Mutations in a minibinder against a bacterial ABC transporter domain-containing protein

Target sequence: MRDVSKVYETGRVQVRALDNVSLAFEGGELVVVLGPSGSGKTTLLNLVGGLDRPTAGTIRYGGTDIARLSDGDLGRFRRDHIGFVFQFFNLIPTLTARENVEFAAELVSHDSRRVEERAQELLRLVGLEERADHFPSELSGGEQQRVAIARAMAKDPDILLCDEPTGNLDFRTGQQILGLLQKLTSEQGKTCVLVTHNTAIAAVGTRAVRLRDGRVQSDEGNASPLPASAVEW

Starting binder sequence: MSREEFKRRLEEEIRRRIAQYEAIFGDLIYTRRGRPRLLYAIVEDLKEEVRERASLRELKRIVRRVIREEREKYRRRRRR

The predicted pose of the binder on its target:
Amino acid sequence: MRDVSKVYETGRVQVRALDNVSLAFEGGELVVVLGPSGSGKTTLLNLVGGLDRPTAGTIRYGGTDIARLSDGDLGRFRRDHIGFVFQFFNLIPTLTARENVEFAAELVSHDSRRVEERAQELLRLVGLEERADHFPSELSGGEQQRVAIARAMAKDPDILLCDEPTGNLDFRTGQQILGLLQKLTSEQGKTCVLVTHNTAIAAVGTRAVRLRDGRVQSDEGNASPLPASAVEW
Amino acid sequence: MSREEFKRRLEEEIRRRIAQYEAIFGDLIYTRRGRPRLLYAIVEDLKEEVRERASLRELKRIVRRVIREEREKYRRRRRR
Repeated sequence: MRDVSKVYETGRVQVRALDNVSLAFEGGELVVVLGPSGSGKTTLLNLVGGLDRPTAGTIRYGGTDIARLSDGDLGRFRRDHIGFVFQFFNLIPTLTARENVEFAAELVSHDSRRVEERAQELLRLVGLEERADHFPSELSGGEQQRVAIARAMAKDPDILLCDEPTGNLDFRTGQQILGLLQKLTSEQGKTCVLVTHNTAIAAVGTRAVRLRDGRVQSDEGNASPLPASAVEW
Repeated sequence: MSREEFKRRLEEEIRRRIAQYEAIFGDLIYTRRGRPRLLYAIVEDLKEEVRERASLRELKRIVRRVIREEREKYRRRRRR
């Protein structure tokens, strides 16, 4: 992102959600973006993920400015490169855990056997192999978030974008989800950008970015990330 | 709640779900393969919630219409 601004208009009021933000994300990072409500952290995530366009500035993925893509090309960009994990799980309630993951895998594969194998691999990766045939109503919030992470991974994205991924979870379950995200970045080589208001979470990341009033306050590397089990809040 | 208020609120909810599923999956609304999947996901989300106020056939019809409207809206937003 270079000189990125986003302005919303609500009736007669303009809200400058981001104001000349310049950030670059590298492969294999777990970036924790911190800020209070209204700091612009969710706006940042939506712009990086191609859900919204900046009012000004550029957002480059490799050599391509995604702010210039057509709506159709932006949709393909999200399909091919972006996995979203939200605070709310958004699982399809009439599909099992396996079927929710298969639904995503089918976007990038026409081979039903490969789809089934991919879903099984991902459920094992997130520790839910034994619950694969359960519906979301039969799963805890932490289990539902693990399915959501597996679903996001089903497309084999380069970047995971997480919007308050522990916000609906108790402390101990939240630690387990953060540990899973650390594993994905360190072992699978994925880049993860995690947006949160919880300052304690910064310790698990390889980098912390602090936002306030739509501006970057700090952008600090973390050479010694804490294991998620050691973070307290 | 009136019938018109119900439909208006239902359409708003469908639009919200379209945006959520497009974010989660990407590339649904513009493809022949993606639009039926988007329809399925939204209908499965909402069918039990609206069962007392709309039949499954009516829900599907409304969801199809809103998907078409959102697709056309995106086409009009293309700029140089």

All structures and binding outcomes described here come from computational prediction, not from measurement.

Mutant 1 changes binder Asp45 to Phe and Arg80 to Gln. Asp45, in helix 2, only grazes target Leu91, Ile92 and Pro93, while the C-terminal Arg80 makes no lasting contact. The pair is predicted to boost binding greatly, and this mutant becomes the parent. Neither new residue holds a steady contact, although binder Tyr21 now meets target Asn90 and binder Glu22 loses a backbone hydrogen bond to target Arg78. Removing a charge beside a nonpolar loop may help, but the contacts do not explain the gain.

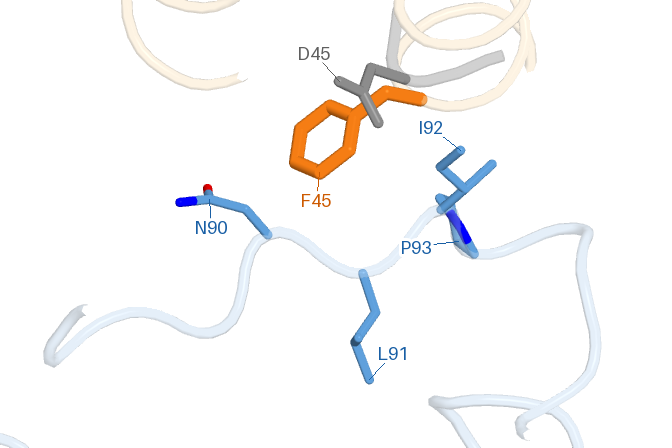
Asp45 to Phe near target Asn90, Leu91, Ile92 and Pro93, with the old side chain gray, the new one orange and target residues blue. Throughout, dashed lines are the polar contacts of just the one model drawn; the text goes by what most predictions agree on, which may be fewer bonds.

Mutant 2 changes Arg33 to Glu, in the loop after helix 1, and Ala41 to Glu, in helix 2. Neither touches the target steadily in the parent. The mutations are expected to hurt binding badly, and the binder can no longer be placed with confidence. In the starting design Ala41 lay against target Ile92 and Arg33 reached target Glu106, so the new carboxylates may face a nonpolar surface and a like charge, respectively.

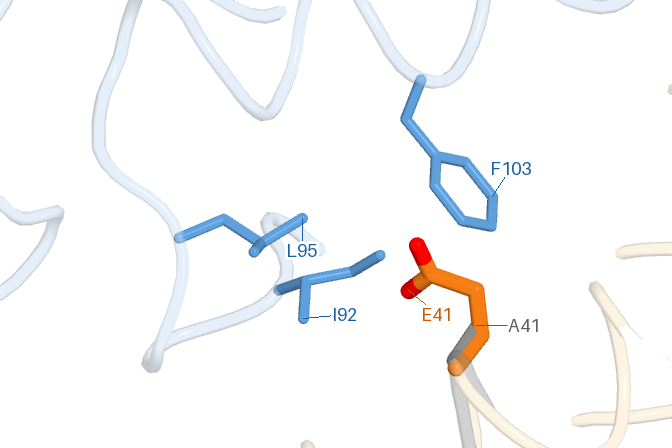
Ala41 to Glu, overlaid on the earlier pose, with target Ile92, Leu95 and Phe103.

Mutant 3 changes Phe25 to Glu and Leu28 to Phe. Phe25, at the end of helix 1, rests against target Phe103, Ala104 and Arg151, and the loop residue Leu28 touches target Leu107. A large reduction in affinity is expected. No reliable pose emerges. Putting a charge into a largely hydrophobic site is a plausible cause, though the bulkier residue 28 may contribute.

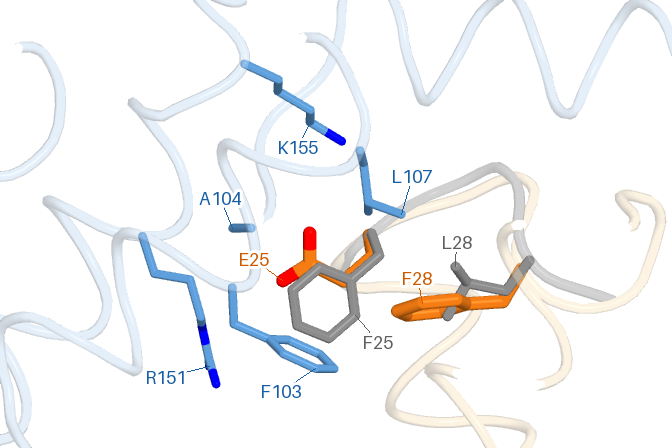
Phe25 to Glu and Leu28 to Phe, with target Phe103, Ala104, Leu107, Arg151 and Lys155.

Mutant 4 changes Ala23 to Phe and Arg37 to Lys. Ala23, in helix 1, contacts target Leu51 and Phe86, and Arg37, in helix 2, lies along target Phe103. This combination is predicted to be strongly deleterious. Phe23 adds target Phe84 to its neighbors, and Lys37 adds target Leu107 and a salt bridge to Glu106, but binder Tyr21 leaves target Asn90. The added contacts do not account for the loss; a ring at position 23 may be too large to let the helix seat properly.

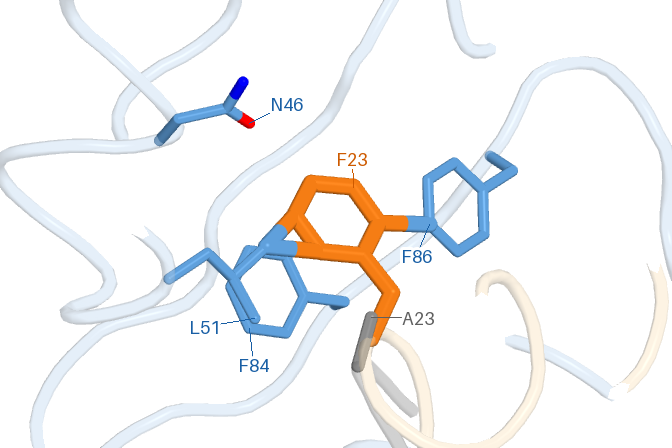
Ala23 to Phe, with target Asn46, Leu51, Phe84 and Phe86.

Mutant 5 changes Gln20 to Leu and Phe25 to Tyr. Gln20, in helix 1, hydrogen-bonds to target Asn90, and Phe25 occupies the site formed by target Phe103, Ala104 and Arg151. The result is predicted to be neutral, and the parent is retained. Leu20 trades the hydrogen bond for packing against target Phe86 and Asn90, while Tyr25 keeps the ring's contacts and adds Leu107. Binder Tyr21 and Ile24 lose touch with Asn90, so gains and losses may cancel.

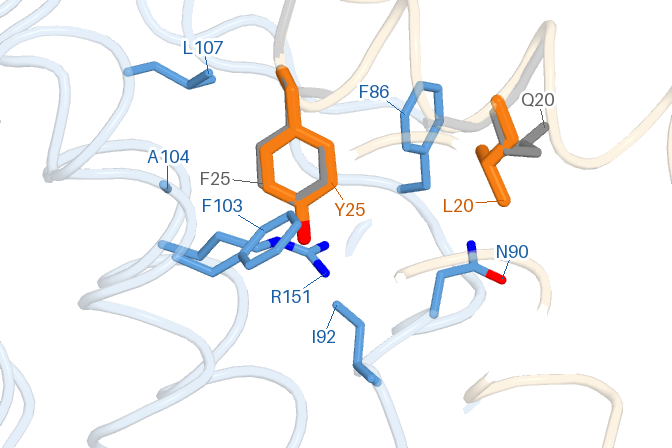
Phe25 to Tyr and Gln20 to Leu, with target residues including Phe86, Asn90, Phe103 and Arg151.

Mutant 6 changes Tyr40 to Glu, in helix 2, and Arg65 to Glu, in helix 3. Neither has a stable partner on the target. Together they are expected to enhance affinity, and this mutant becomes the parent. Glu40 settles against target Thr94, whereas Glu65 makes no steady contact. A polar side chain may suit the threonine better than a ring does, although the lower positive charge of this arginine-rich binder could also matter.

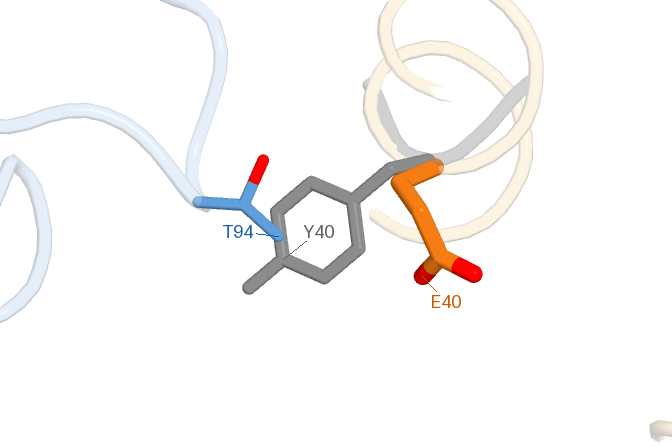
Tyr40 to Glu beside target Thr94, with the old binder overlaid on the new pose.

Mutant 7 changes Ile24 to Glu and Phe45 to Ala. Ile24, in helix 1, sits among target Phe86, Asn90 and Arg151, and Phe45 contacts target Phe88 in the new parent. The mutations are predicted to diminish binding. Glu24 keeps the same neighbors, forming a hydrogen bond to Asn90 and a salt bridge to Arg151, but Ala45 loses contact. The polar bonds probably do not repay the cost of burying a charge and removing a ring.

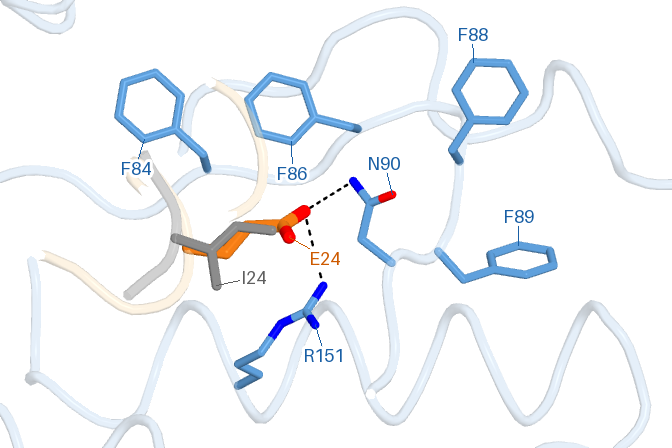
Ile24 to Glu, with target Phe84, Phe86, Phe88, Phe89, Asn90 and Arg151.

Mutant 8 changes Phe25 to Met and Arg33 to Lys. In this parent Phe25 touches target Ile92 as well as Phe103, Ala104 and Arg151, and Arg33 forms a salt bridge with target Glu106. The pair is predicted to be very harmful. The complex has no dependable pose, even though hydrophobicity and charge are preserved. This suggests that the shape of the ring, of the guanidinium group, or of both is important.

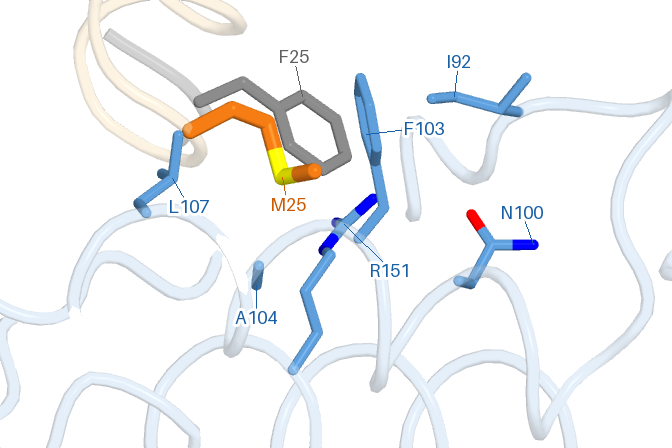
Phe25 to Met, with target residues including Ile92, Phe103, Ala104 and Arg151.

Mutant 9 changes Ala23 to Tyr and Phe45 to Gln. Ala23 fits against target Leu51, Phe84 and Phe86, and Phe45 leans on target Phe88. Affinity is expected to fall. Tyr23 keeps Leu51 and Phe84 but loses Phe86, and Gln45 merely brushes Phe88 and Asn90. Crowding at position 23 would agree with mutant 4, and weaker packing at position 45 with mutant 7.

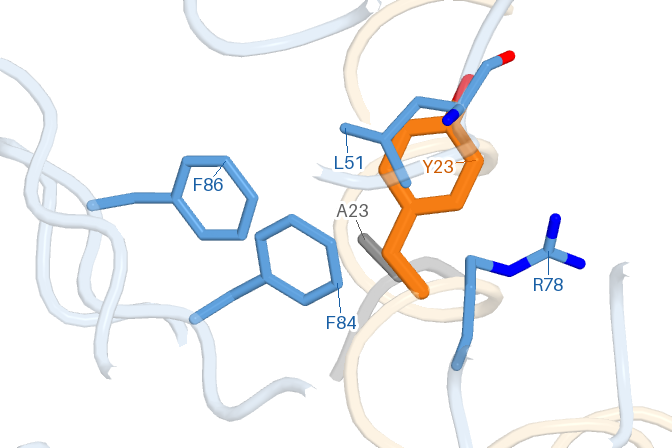
Ala23 to Tyr, with target Leu51, Arg78, Phe84 and Phe86.

Mutant 10 changes Phe25 to Tyr and Gly26 to Lys. Phe25 fills its site by target Phe103, and Gly26, in the following loop, has only glancing contact with target Leu107. These mutations are expected to hurt binding. Tyr25 retains the ring's contacts and adds a hydrogen bond to target Arg151, while Lys26 reaches target Gly75. Since Tyr25 was tolerated in mutant 5, suspicion falls on the loss of glycine, which may let the chain turn out of helix 1.

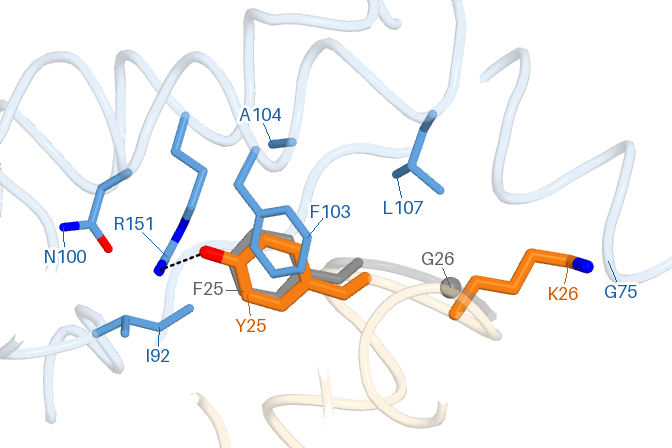
Phe25 to Tyr and Gly26 to Lys, with target residues including Gly75, Phe103, Leu107 and Arg151.

Mutant 11 changes Ile24 to Arg and Glu40 to Phe. Ile24 contacts target Phe86, Asn90 and Arg151, and Glu40 contacts target Thr94. Binding is predicted to diminish sharply, and the binder's placement becomes uncertain. Arg24 would bring a long, positive side chain up to Arg151, and Phe40 restores a ring where one was removed in mutant 6. Either could be responsible.

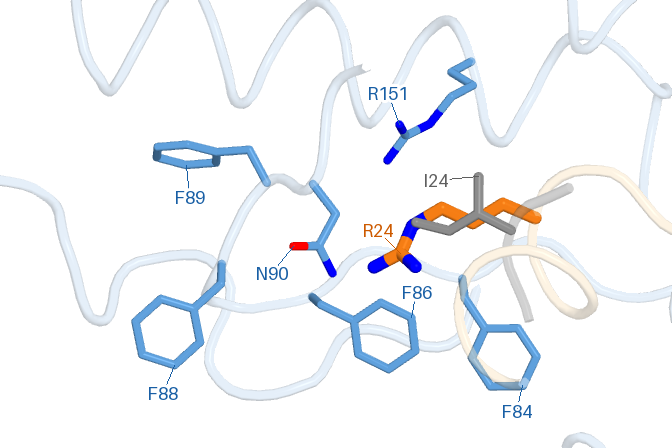
Ile24 to Arg, with target Phe84, Phe86, Phe88, Phe89, Asn90 and Arg151.

Mutant 12 changes Glu40 to Leu and Phe45 to Thr, two helix 2 positions that touch target Thr94 and Phe88, respectively. The prediction is strongly deleterious. Leu40 only skims target Phe103, and Thr45 lies against target Pro93. Both of the parent's contacts are gone, which may leave helix 2 less well anchored.

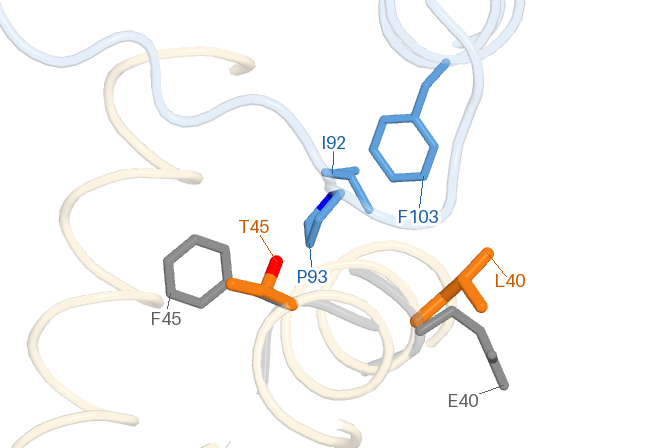
Glu40 to Leu and Phe45 to Thr near target Ile92, Pro93 and Phe103, with the old binder overlaid on the new pose.

Mutant 13 changes Gln20 to Leu and Glu40 to Leu. Gln20 touches target Phe86 and hydrogen-bonds to Asn90, while Glu40 rests on target Thr94. The pair is expected to reduce affinity substantially. Leu20 contacts Phe86 and Asn90, Leu40 finds no steady partner, and the pose shifts. Binder Arg17 and Glu22 gain polar bonds, but Tyr21 and Ile24 leave target Asn90 and Phe25 leaves target Ile92. Leu20 was tolerated in mutant 5, in an earlier parent, so losing Glu40 is the likelier cause.

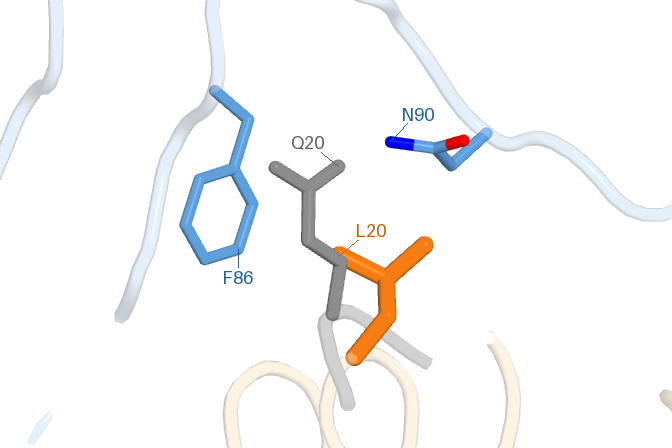
Gln20 to Leu, with target Phe86 and Asn90.

Mutant 14 changes Phe25 to Arg and Arg33 to Gly. The former sits between target Ile92, Phe103, Ala104 and Arg151, and the latter pairs with target Glu106. A severe loss of binding is predicted. No trustworthy pose remains, plausibly because a positive charge enters the nonpolar site beside Arg151 just as the salt bridge is removed.

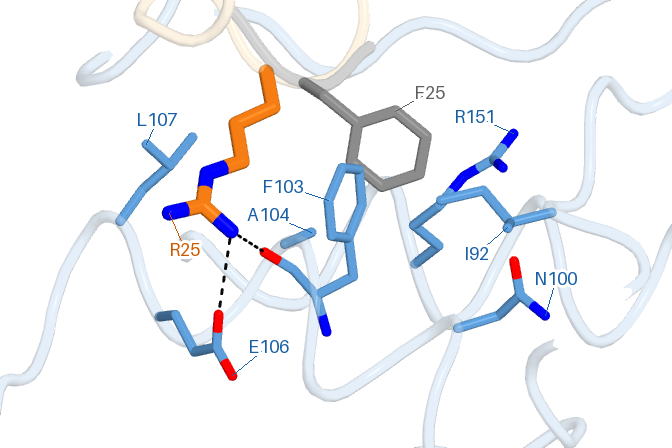
Phe25 to Arg, with target residues including Phe103, Ala104, Glu106 and Arg151.

Mutant 15 changes Tyr21 to Arg and Arg77 to Ala. Tyr21, in helix 1, lies against target Asn90, and Arg77, in helix 3, against target Asp71. The mutations are predicted to be harmful. Both contacts persist, and Arg21 adds a hydrogen bond to Asn90, so the contacts offer little explanation. The loss of a flat ring, or of a positive charge near Asp71, may be involved.

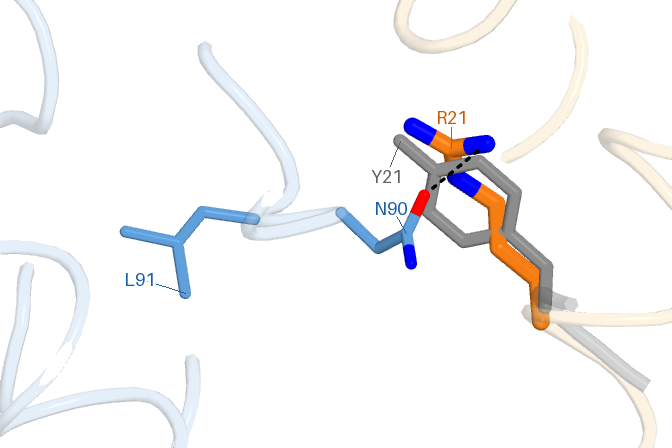
Tyr21 to Arg, with target Asn90 and Leu91.

Mutant 16 changes Glu44 to Asp and Arg77 to Phe. Glu44, in helix 2, touches target Pro93, and Arg77 touches target Asp71. This pair is expected to hurt binding considerably. Asp44 hydrogen-bonds to target Thr94, Phe77 makes no steady contact, and the binder moves. New polar bonds form elsewhere, but binder Gln20, Phe25 and Leu28 lose target Phe86, Ile92 and Phe103, respectively. As in mutant 13, polar bonds seem a poor exchange for packing.

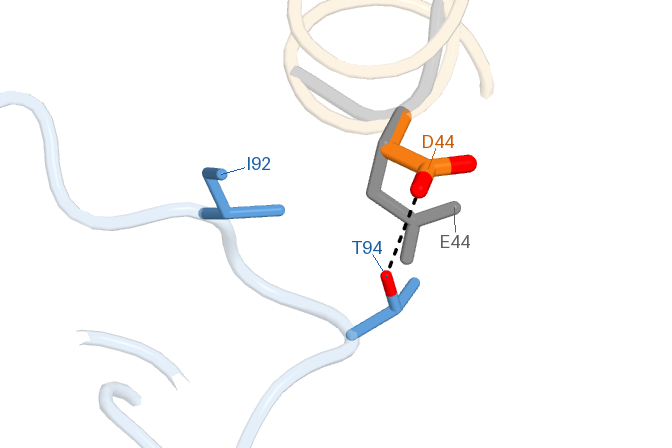
Glu44 to Asp near target Ile92 and Thr94, with the old binder overlaid on the new pose.

Mutant 17 changes Phe25 to Lys and Arg33 to Leu, again at the site by target Phe103 and the salt bridge to target Glu106. Affinity is expected to drop steeply, and the model finds no convincing pose. Lysine is probably a poor substitute for the ring, and leucine cannot pair with glutamate, but their effects cannot be separated.

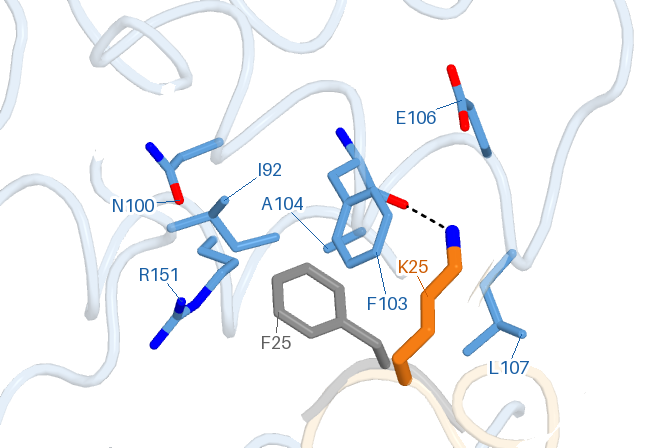
Phe25 to Lys, with target residues including Ile92, Phe103, Ala104 and Arg151.

Mutant 18 changes Leu28 to Asp and Arg77 to Glu. Leu28 covers target Phe103, Glu106 and Leu107, and Arg77 meets target Asp71. The combination is predicted to diminish binding. Asp28 keeps only Leu107 and Glu77 scarcely reaches Asp71, although binder Arg33 gains contact with target Phe103 and Arg37 a hydrogen bond to target Thr94. Each new carboxylate replaces a residue that touched an acidic side chain, so repulsion and lost packing are likely factors.

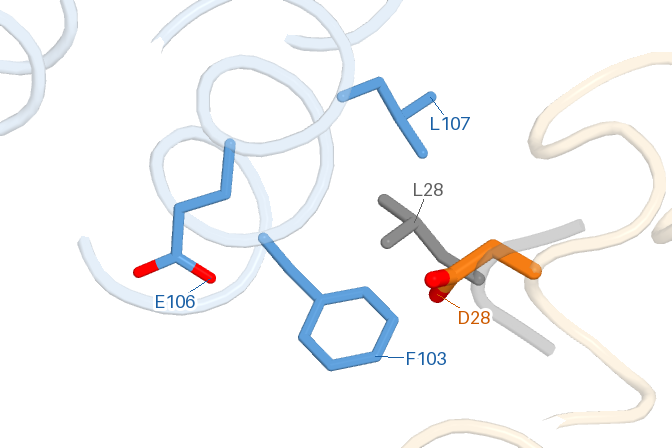
Leu28 to Asp, with target Phe103, Glu106 and Leu107.

The best design is mutant 6, which carries Tyr40 to Glu, Asp45 to Phe, Arg65 to Glu and Arg80 to Gln. Its interface is modelled with confidence, and it is predicted to bind far better than the starting design.

Final binder sequence: MSREEFKRRLEEEIRRRIAQYEAIFGDLIYTRRGRPRLLEAIVEFLKEEVRERASLRELKRIVREVIREEREKYRRRRRQ

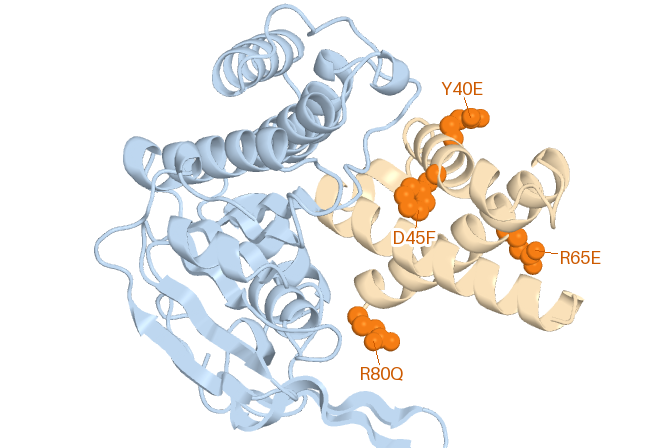
The final complex, with the target pale blue, the binder pale orange and side chains that differ from the start as orange spheres.

Because the mutations come in pairs, the preferences at single positions are inferences. The predictions favor a hydrophobic end to binder helix 1: a small residue at 23 against target Leu51, Phe84 and Phe86, isoleucine at 24 by target Phe86 and Asn90, and an aromatic ring at 25 between target Ile92, Phe103, Ala104 and Arg151. Binder Gln20 and Tyr21 flank target Asn90. In the loop, they favor glycine at 26, leucine at 28 against target Leu107, and arginine at 33 opposite target Glu106.

Further along the binder, the predictions favor Arg37 across target Ile92, Leu95 and Phe103, Glu40 by target Thr94, Glu44 by target Pro93, Phe45 against target Phe88, and Arg77 near target Asp71. They disfavor rings at 23, charges at 24, 25 and 28, hydrophobic residues at 40, and small or polar residues at 45. Extra hydrogen bonds and salt bridges are not expected to help when they come at the expense of this packing.